Nanobody design against an ABC transporter family protein from Hyphomicrobiales

Target sequence: MLDEKDISAVARRSVAQRVAFVEQHATTNANLKVMDVVRLGRFAHRSMFSGWTIVDETAVQDAIERTGMTAKKNEQWQSLSGGEKQRAHIARALAQTPKELILDEPTNHLDVQHQMSLLKLVCGLPITSIIALHDLNHAAMFCDELIVMLSGKVVASGTPEEVINENILKEVFSIDARVEPSPYTGRPHIHYLK

Starting nanobody, numbered sequentially rather than by an antibody scheme: QVQLQESGGGLVQAGGSLRLSCAASGSISSSYILTWYRQAPGKQREWVATMLSDVLKEYASSVEGRFTLSRDNAKNTVYLQMNSLKPEDTAVYYCNLYDNGTNYWGQGTQVTVSS

This is the structural model for those sequences.
């Protein structure tokens, strides 16, 4: 999916009702079921609640299904792995039925297998996602557009092919690297040098 | 087949309290959602409060702090404790239960708050 921005600096903003946030670290009460956590997404603004309808329940069930959490929806929160908790938080955000999803470093504290699984999940969603990522190779693999920021200013933007090159890596990130097209995806791959 | 029976309504003076009950008969899931609505004469039905789970409860701003939801799972009954009642709370109160794609409605219970 083509994202309008990939925010690599810590810059988070409140946006209109149509945008949902998945926070880097969310803490939830231990006595909740997964379904209850996802249902919280229907209270996105919390200023008024007009009652629970089939629209609300459909949004919740669709969010659970899209995040692969159907089998776990009645499990207690404390029984979930970190990756499963992250999927449930994404489901909560999707239950808001947003047009855009903002994820702040969603792969932190996950091993590589769960990082890849989560990024594939987000990549497959039928909405625009804006993701803050540490790993430049993950950004090249999964994002349609990249935004490189330095000191709160955009210093480069475009497709991975347009943005990721050896000069940007050296000048912005202070990284010695070689960049070449991946033989498997055609997208840039970064070979870090010691 | 689920049927709902409200009870606990009545006449009370302003400042008083009532506890409404909504008892469900039949087979319901552990994930049902119960909502209280009310309708005063000549007005549209309005949302009062919703119980999504034992920990997730939401209230209309007009009743927040005065009304409290609780439930007894052994009896399949949800309660609405109404404190500090005002004449504006006078209405027929209805419970609605949503479970597995189906909405069920009670017949309503009258609450009358006199000045």
């Amino acid at each position: 999916m083509l994202d309008e921005k990939d925010i690599s600096a810590v810059a988070r903003r409140s946006v209109a009702q149509r945008v949902a946030f998945v926070e880097q670290h969310a803490t939830t009460n231990a006595n909740l079921k997964v379904m209850d956590v996802v249902r919280l997404g229907r209270f996105a603004h919390r200023s008024m609640f007009s009652g629970w309808t089939i629209v609300d329940e459909t949004a919740v069930q669709d969010a659970i299904e899209r995040t692969g959490m159907t089998a776990k929806k009645n499990e207690q929160w404390q029984s979930l792995s970190g990756g499963e908790k992250q999927r449930a938080h994404i489901a909560r955000a999707l239950a808001q039925t947003p047009k855009e999803l903002i994820l702040d470093e969603p792969t932190n504290h996950l091993d590589v297998q769960h990082q890849m699984s989560l990024l594939k999940l987000v990549c497959g969603l039928p909405i625009t996602s804006i993701i803050a990522l540490h790993d430049l190779n993950h950004a090249a693999m999964f994002c349609d557009e990249l935004i490189v920021m330095l000191s709160g200013k955009v210093v480069a933007s475009g497709t991975p092919e347009e943005v990721i090159n050896e000069n940007i890596l050296k000048e912005v990130f202070s990284i010695d690297a070689r960049v070449e097209p991946s033989p498997y995806t055609g997208r840039p791959h970064i070979h870090y040098l010691k | 087949q689920v049927q709902l029976q409200e009870s606990g309504g009545g006449l009370v003076q302003a400042g008083g309290s009532l506890r409404l009950s909504c008892a469900a008969s039949g087979s319901i899931s552990s994930s049902y959602i119960l909502t209280w609505y009310r309708q005063a004469p000549g007005k549209q039905r309005e949302w009062v409060a919703t119980m999504l789970s034992d920990v997730l409860k939401e209230y209309a701003s007009s009743v927040e702090g005065r009304f409290t939801l609780s439930r007894d799972n052994a009896k399949n009954t949800v309660y609405l404790q109404m404190n500090s009642l005002k004449p504006e709370d006078t209405a027929v109160y209805y419970c609605n239960l949503y479970d597995n794609g189906t909405n069920y409605w009670g017949q309503g219970t009258q609450v009358t708050v006199s000045s």

All structures and binding changes described here were predicted by computation, not observed in experiments.

1. The first change was V55A in the binder's CDR2, where valine rested against the target's Leu32. Predicted binding was about the same, and the starting design remained the current lead. Alanine only grazed target Asn29, Asn31 and Leu32, while binder Tyr37 gained contacts with target Met48 and Ser50. Either the valine contact mattered little or these gains offset it.

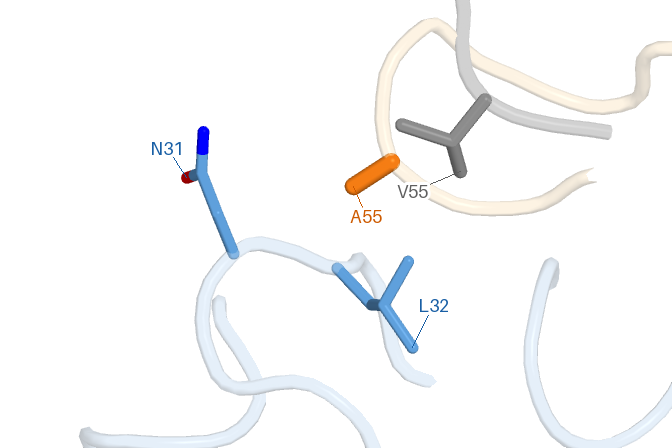
V55A beside target Asn31 and Leu32, with the old side chain gray, the new one orange and target residues blue. Dashes in these pictures mark polar contacts in a single prediction; the discussion ignores those that don't recur across predictions.

2. Y98L replaced a CDR3 tyrosine that lay against target Trp52, Ile54 and Glu57. The result was a predicted gain, and the variant became the current lead. Leucine touched that patch only lightly, but hydrogen bonds appeared from the binder's Leu52 backbone to target Arg39 and from binder Ser53 to target Asp36. Removing the tyrosine, with its protruding hydroxyl, may have let CDR2 settle more favorably.

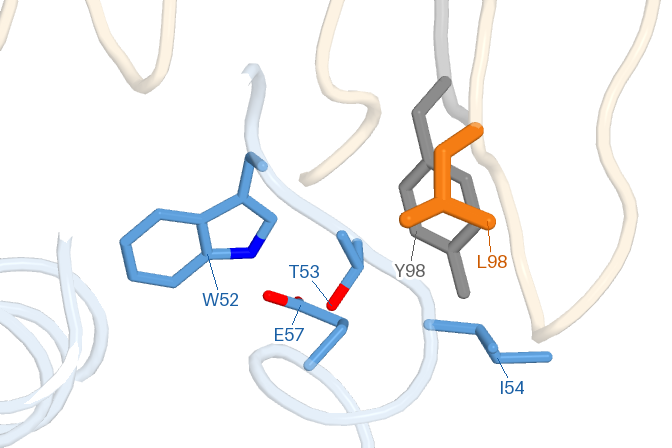
Y98L with target Trp52, Thr53, Ile54 and Glu57.

3. In CDR1, I33V shortened an isoleucine that contacted target Arg39, Trp52 and Glu57. Predicted binding was stronger, and the change was carried forward. Valine kept only the Trp52 contact, while binder Leu98 now settled against target Glu57. Trimming a carbon probably made room for this neighbor.

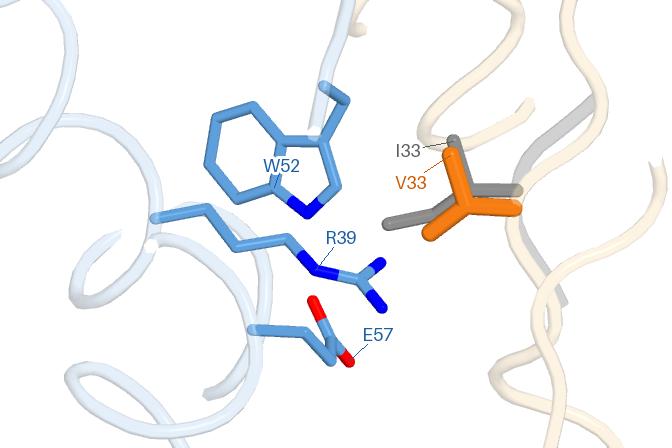
I33V with target Arg39, Trp52 and Glu57.

4. E58I altered a CDR2 glutamate that leaned on target Phe43 and formed a salt bridge with target Arg46. Predicted binding was essentially unchanged, so the current lead stood. Isoleucine retained the Phe43 contact without the salt bridge. New contacts of binder Thr50 with target Trp52 and binder Leu98 with target Ile54 may have compensated.

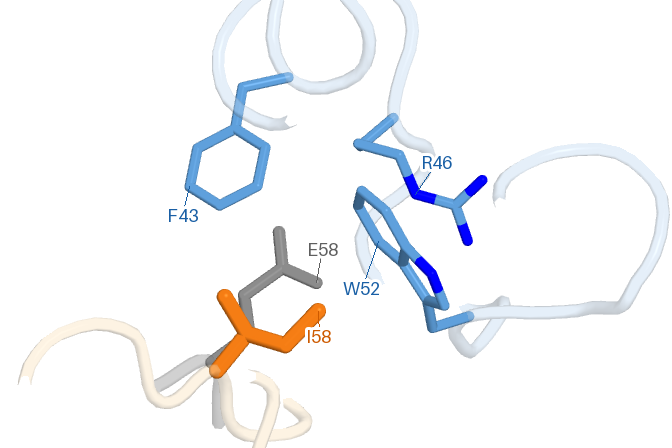
E58I with target Phe43, Arg46 and Trp52.

5. V33Y put an aromatic ring where the CDR1 valine met target Trp52. This variant was a poorer predicted binder and was dropped. The nanobody adopted a different pose, with tyrosine hydrogen-bonded to the backbone of target Asp36 and lying against target Leu40 and Phe43. The ring was probably too large for the space valine had occupied.

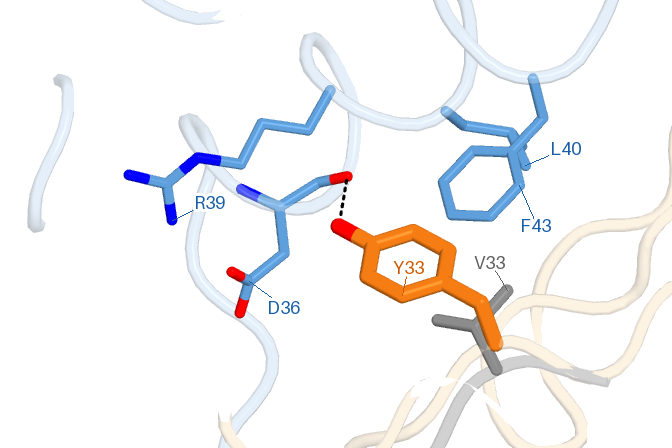
V33Y with target Asp36, Arg39, Leu40 and Phe43, the old binder laid onto the new pose.

6. S31G removed the side chain of a CDR1 serine whose backbone hydrogen-bonded to target Arg39. There was no appreciable predicted gain or loss, and serine stayed. Glycine made the same bond, which suggests that the main chain did the work here.

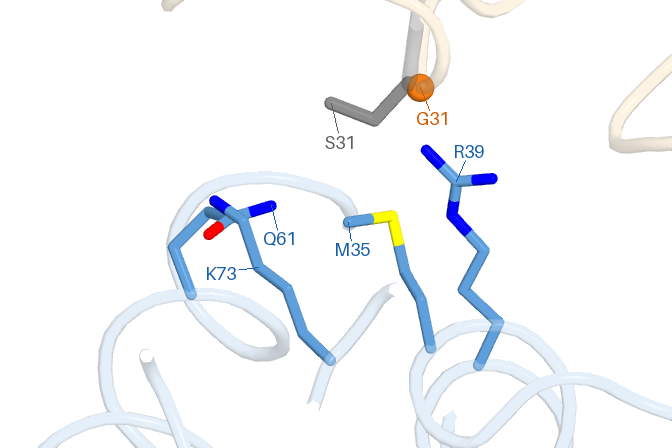
S31G with target Met35, Arg39, Gln61 and Lys73.

7. This step combined S30Q+L56E. Ser30 in CDR1 had brushed target Asn74, and Leu56 in CDR2 had sat against Asp36 and Leu40 on a target helix. The predicted loss was large, and neither change was kept. No reliable binding arrangement emerged, so new contacts could not be read. A glutamate beside Asp36 could cause charge repulsion, but its effect was not separated from that of S30Q.

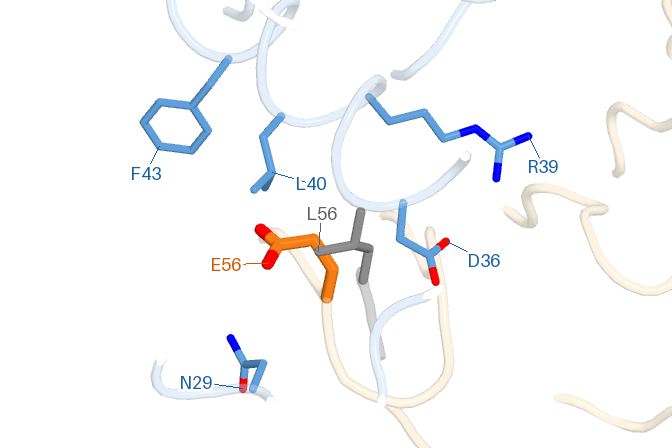
L56E with target Asn29, Asp36, Arg39, Leu40 and Phe43.

8. L56A+L98F replaced two binder leucines: Leu56, next to target Asp36 and Leu40, and Leu98, next to target Glu57. The variant was a better predicted binder and became the current lead. Alanine made only faint contact, whereas phenylalanine spread across target Trp52, Thr53, Ile54 and Glu57. The pose shifted, moving the binder's framework Trp47 from target Met48 and Gly51 to Phe43 and Arg46, and binder Leu52 lost its backbone bond to target Arg39. A ring without tyrosine's hydroxyl may suit the Trp52 patch, although this step alone could not apportion the credit.

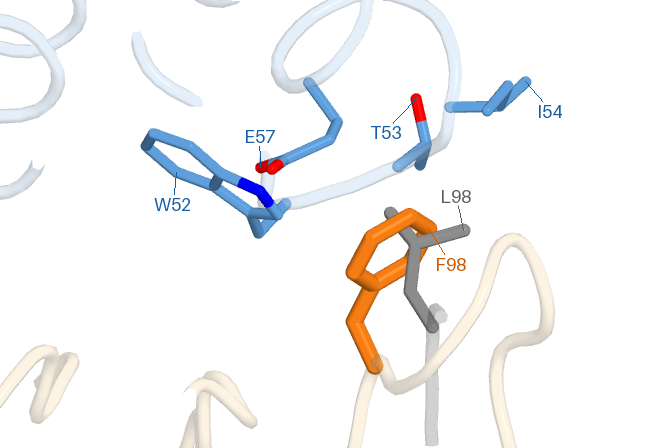
L98F with target Trp52, Thr53, Ile54 and Glu57.

9. G101D added an acidic side chain to a CDR3 glycine that scarcely reached target Ile54. Predicted binding held level, and the change was not adopted. Aspartate made fuller contact with Ile54, but a charged group probably gains little from a hydrocarbon surface.

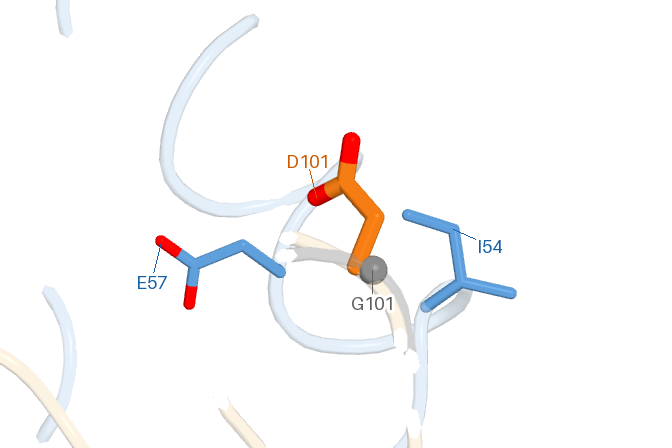
G101D with target Ile54 and Glu57.

10. F98L returned leucine to the CDR3 position where phenylalanine covered target Trp52, Thr53, Ile54 and Glu57. Predicted binding was much weaker, so phenylalanine stayed. Leucine held only Ile54 and Glu57. Binder Trp47 also lost target Phe43 and Arg46, and binder Leu52 lost target Leu40. This single change isolated the value of Phe98 when Ala56 was present, and suggested that the ring supported the seating of the wider interface.

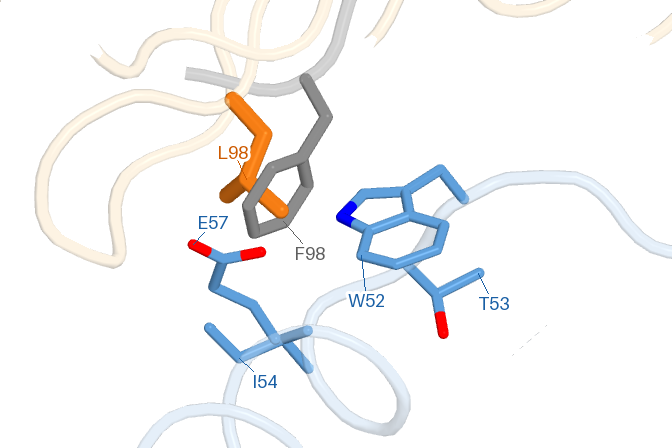
F98L with target Trp52, Thr53, Ile54 and Glu57.

11. S53Y+E58D changed two CDR2 residues. Ser53 had skimmed target Leu32 and Asp36, while Glu58 had contacted target Leu40 and Phe43 and paired with Arg46. A large predicted loss followed, and the pair was discarded. The variant could not be placed on the target with confidence. Tyrosine may have crowded the interface, or the shorter aspartate may have fitted poorly, though a lost salt bridge alone seems insufficient given step 4.

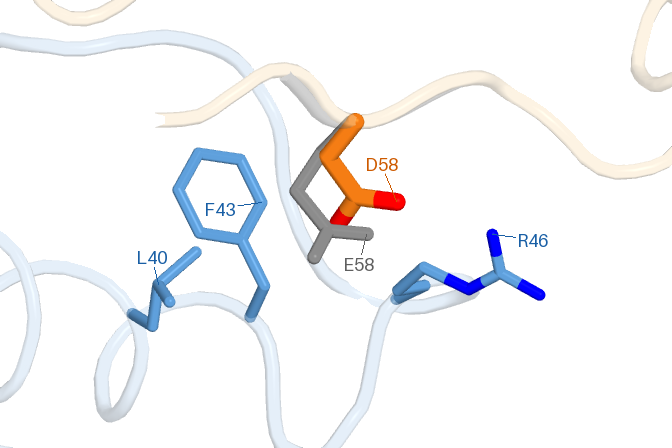
E58D with target Leu40, Phe43 and Arg46, the variant laid onto the earlier design's pose.

12. S31Q lengthened the CDR1 serine that bonded to target Arg39 through its backbone. The variant was a comparable predicted binder, leaving the current lead in place. Glutamine preserved that bond and added one to target Asn74. Such polar contacts often yield little, perhaps because they merely replace bonds to water.

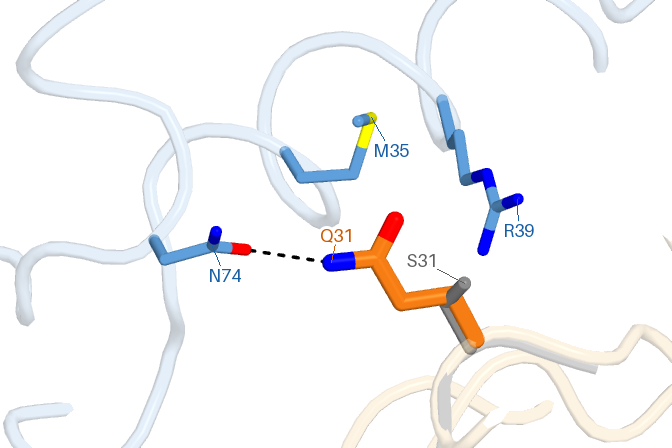
S31Q with target Met35, Arg39 and Asn74.

13. F98I substituted a branched side chain for the CDR3 ring lying over target Trp52, Thr53, Ile54 and Glu57. It made a far poorer predicted binder and was set aside. Isoleucine reached the same residues, so its partners alone did not explain the result. As in step 10, however, binder Trp47 lost target Phe43 and Arg46, and binder Leu52 lost target Leu40. The flat ring probably maintained a fit that neither aliphatic residue could.

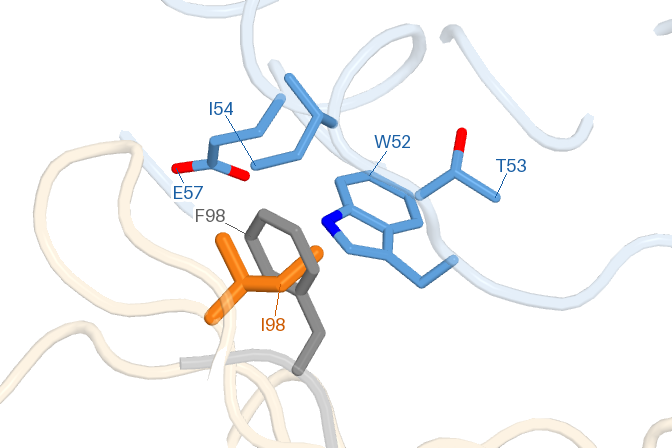
F98I with target Trp52, Thr53, Ile54 and Glu57.

14. A56S+Y59W acted on CDR2, where Ala56 lightly touched target Leu32, Asp36 and Leu40, and the Tyr59 backbone hydrogen-bonded to target Arg46. Predicted binding was far weaker, and the current lead was retained. Serine made the same faint contacts as alanine, while tryptophan had no persistent contact with the target. The larger ring may have disturbed the backbone bond, but a cost from the polar serine could not be excluded.

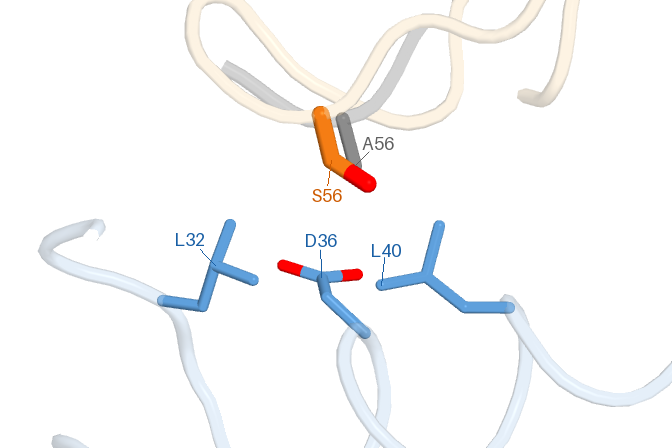
A56S with target Leu32, Asp36 and Leu40.

15. V33K+L52F changed the CDR1 valine touching target Trp52 and the CDR2 leucine nestled among target Arg39, Leu40, Phe43 and Trp52. The pair brought a large predicted loss and was not kept. No dependable pose was found. Lysine would bring positive charge near Arg39, and phenylalanine might overfill the leucine's space, so either could have been responsible.

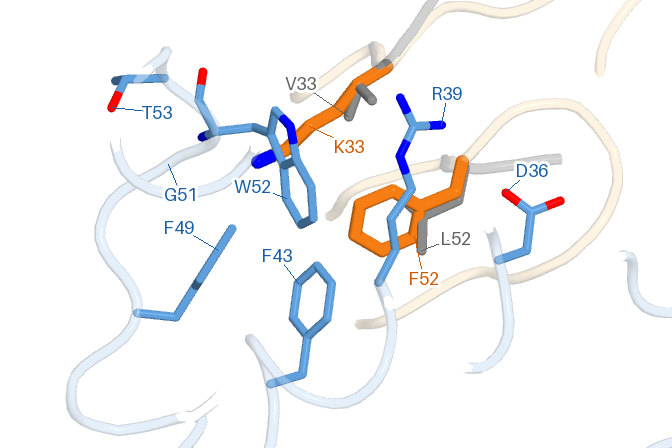
V33K+L52F with target Asp36, Arg39, Phe43, Phe49, Gly51, Trp52 and Thr53, the variant laid onto the earlier design's pose.

The best design overall came from step 8 and carried I33V+L56A+Y98F relative to the start. Its predicted binding was far stronger than that of the starting nanobody, with moderate confidence in the modelled interface.

Final sequence: QVQLQESGGGLVQAGGSLRLSCAASGSISSSYVLTWYRQAPGKQREWVATMLSDVAKEYASSVEGRFTLSRDNAKNTVYLQMNSLKPEDTAVYYCNLFDNGTNYWGQGTQVTVSS

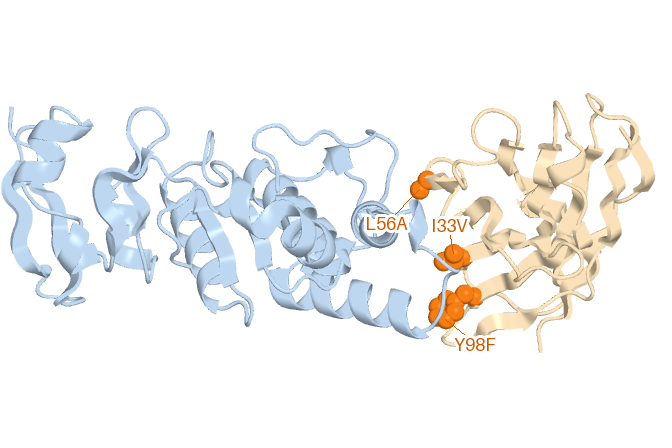
The whole final complex, with the target pale blue, the binder pale orange and the side chains that differ from the start as orange spheres.

The predictions favored a close, largely hydrophobic fit around the target's Leu40, Phe43, Trp52 and Ile54. On the binder, the clearest preferences were a compact valine at 33 and phenylalanine at 98. The latter was tested only alongside alanine at 56, which had no demonstrated benefit of its own. Binder Trp47 and Leu52 supplied further nonpolar contact, though neither was changed alone. Around this core, the binder's backbone at 31 bonded to target Arg39, while its Glu58, Glu64 and backbone at 59 engaged target Arg46.

The single changes tried at binder positions 31, 55, 58 and 101 made little predicted difference, even when they added contacts. The predictions argued against tyrosine at 33 and against replacing Phe98 with leucine or isoleucine. Less certainly, because these changes came in pairs, they also disfavored charge at 33, polar or acidic residues at 56, and larger aromatic side chains at 52, 53 and 59.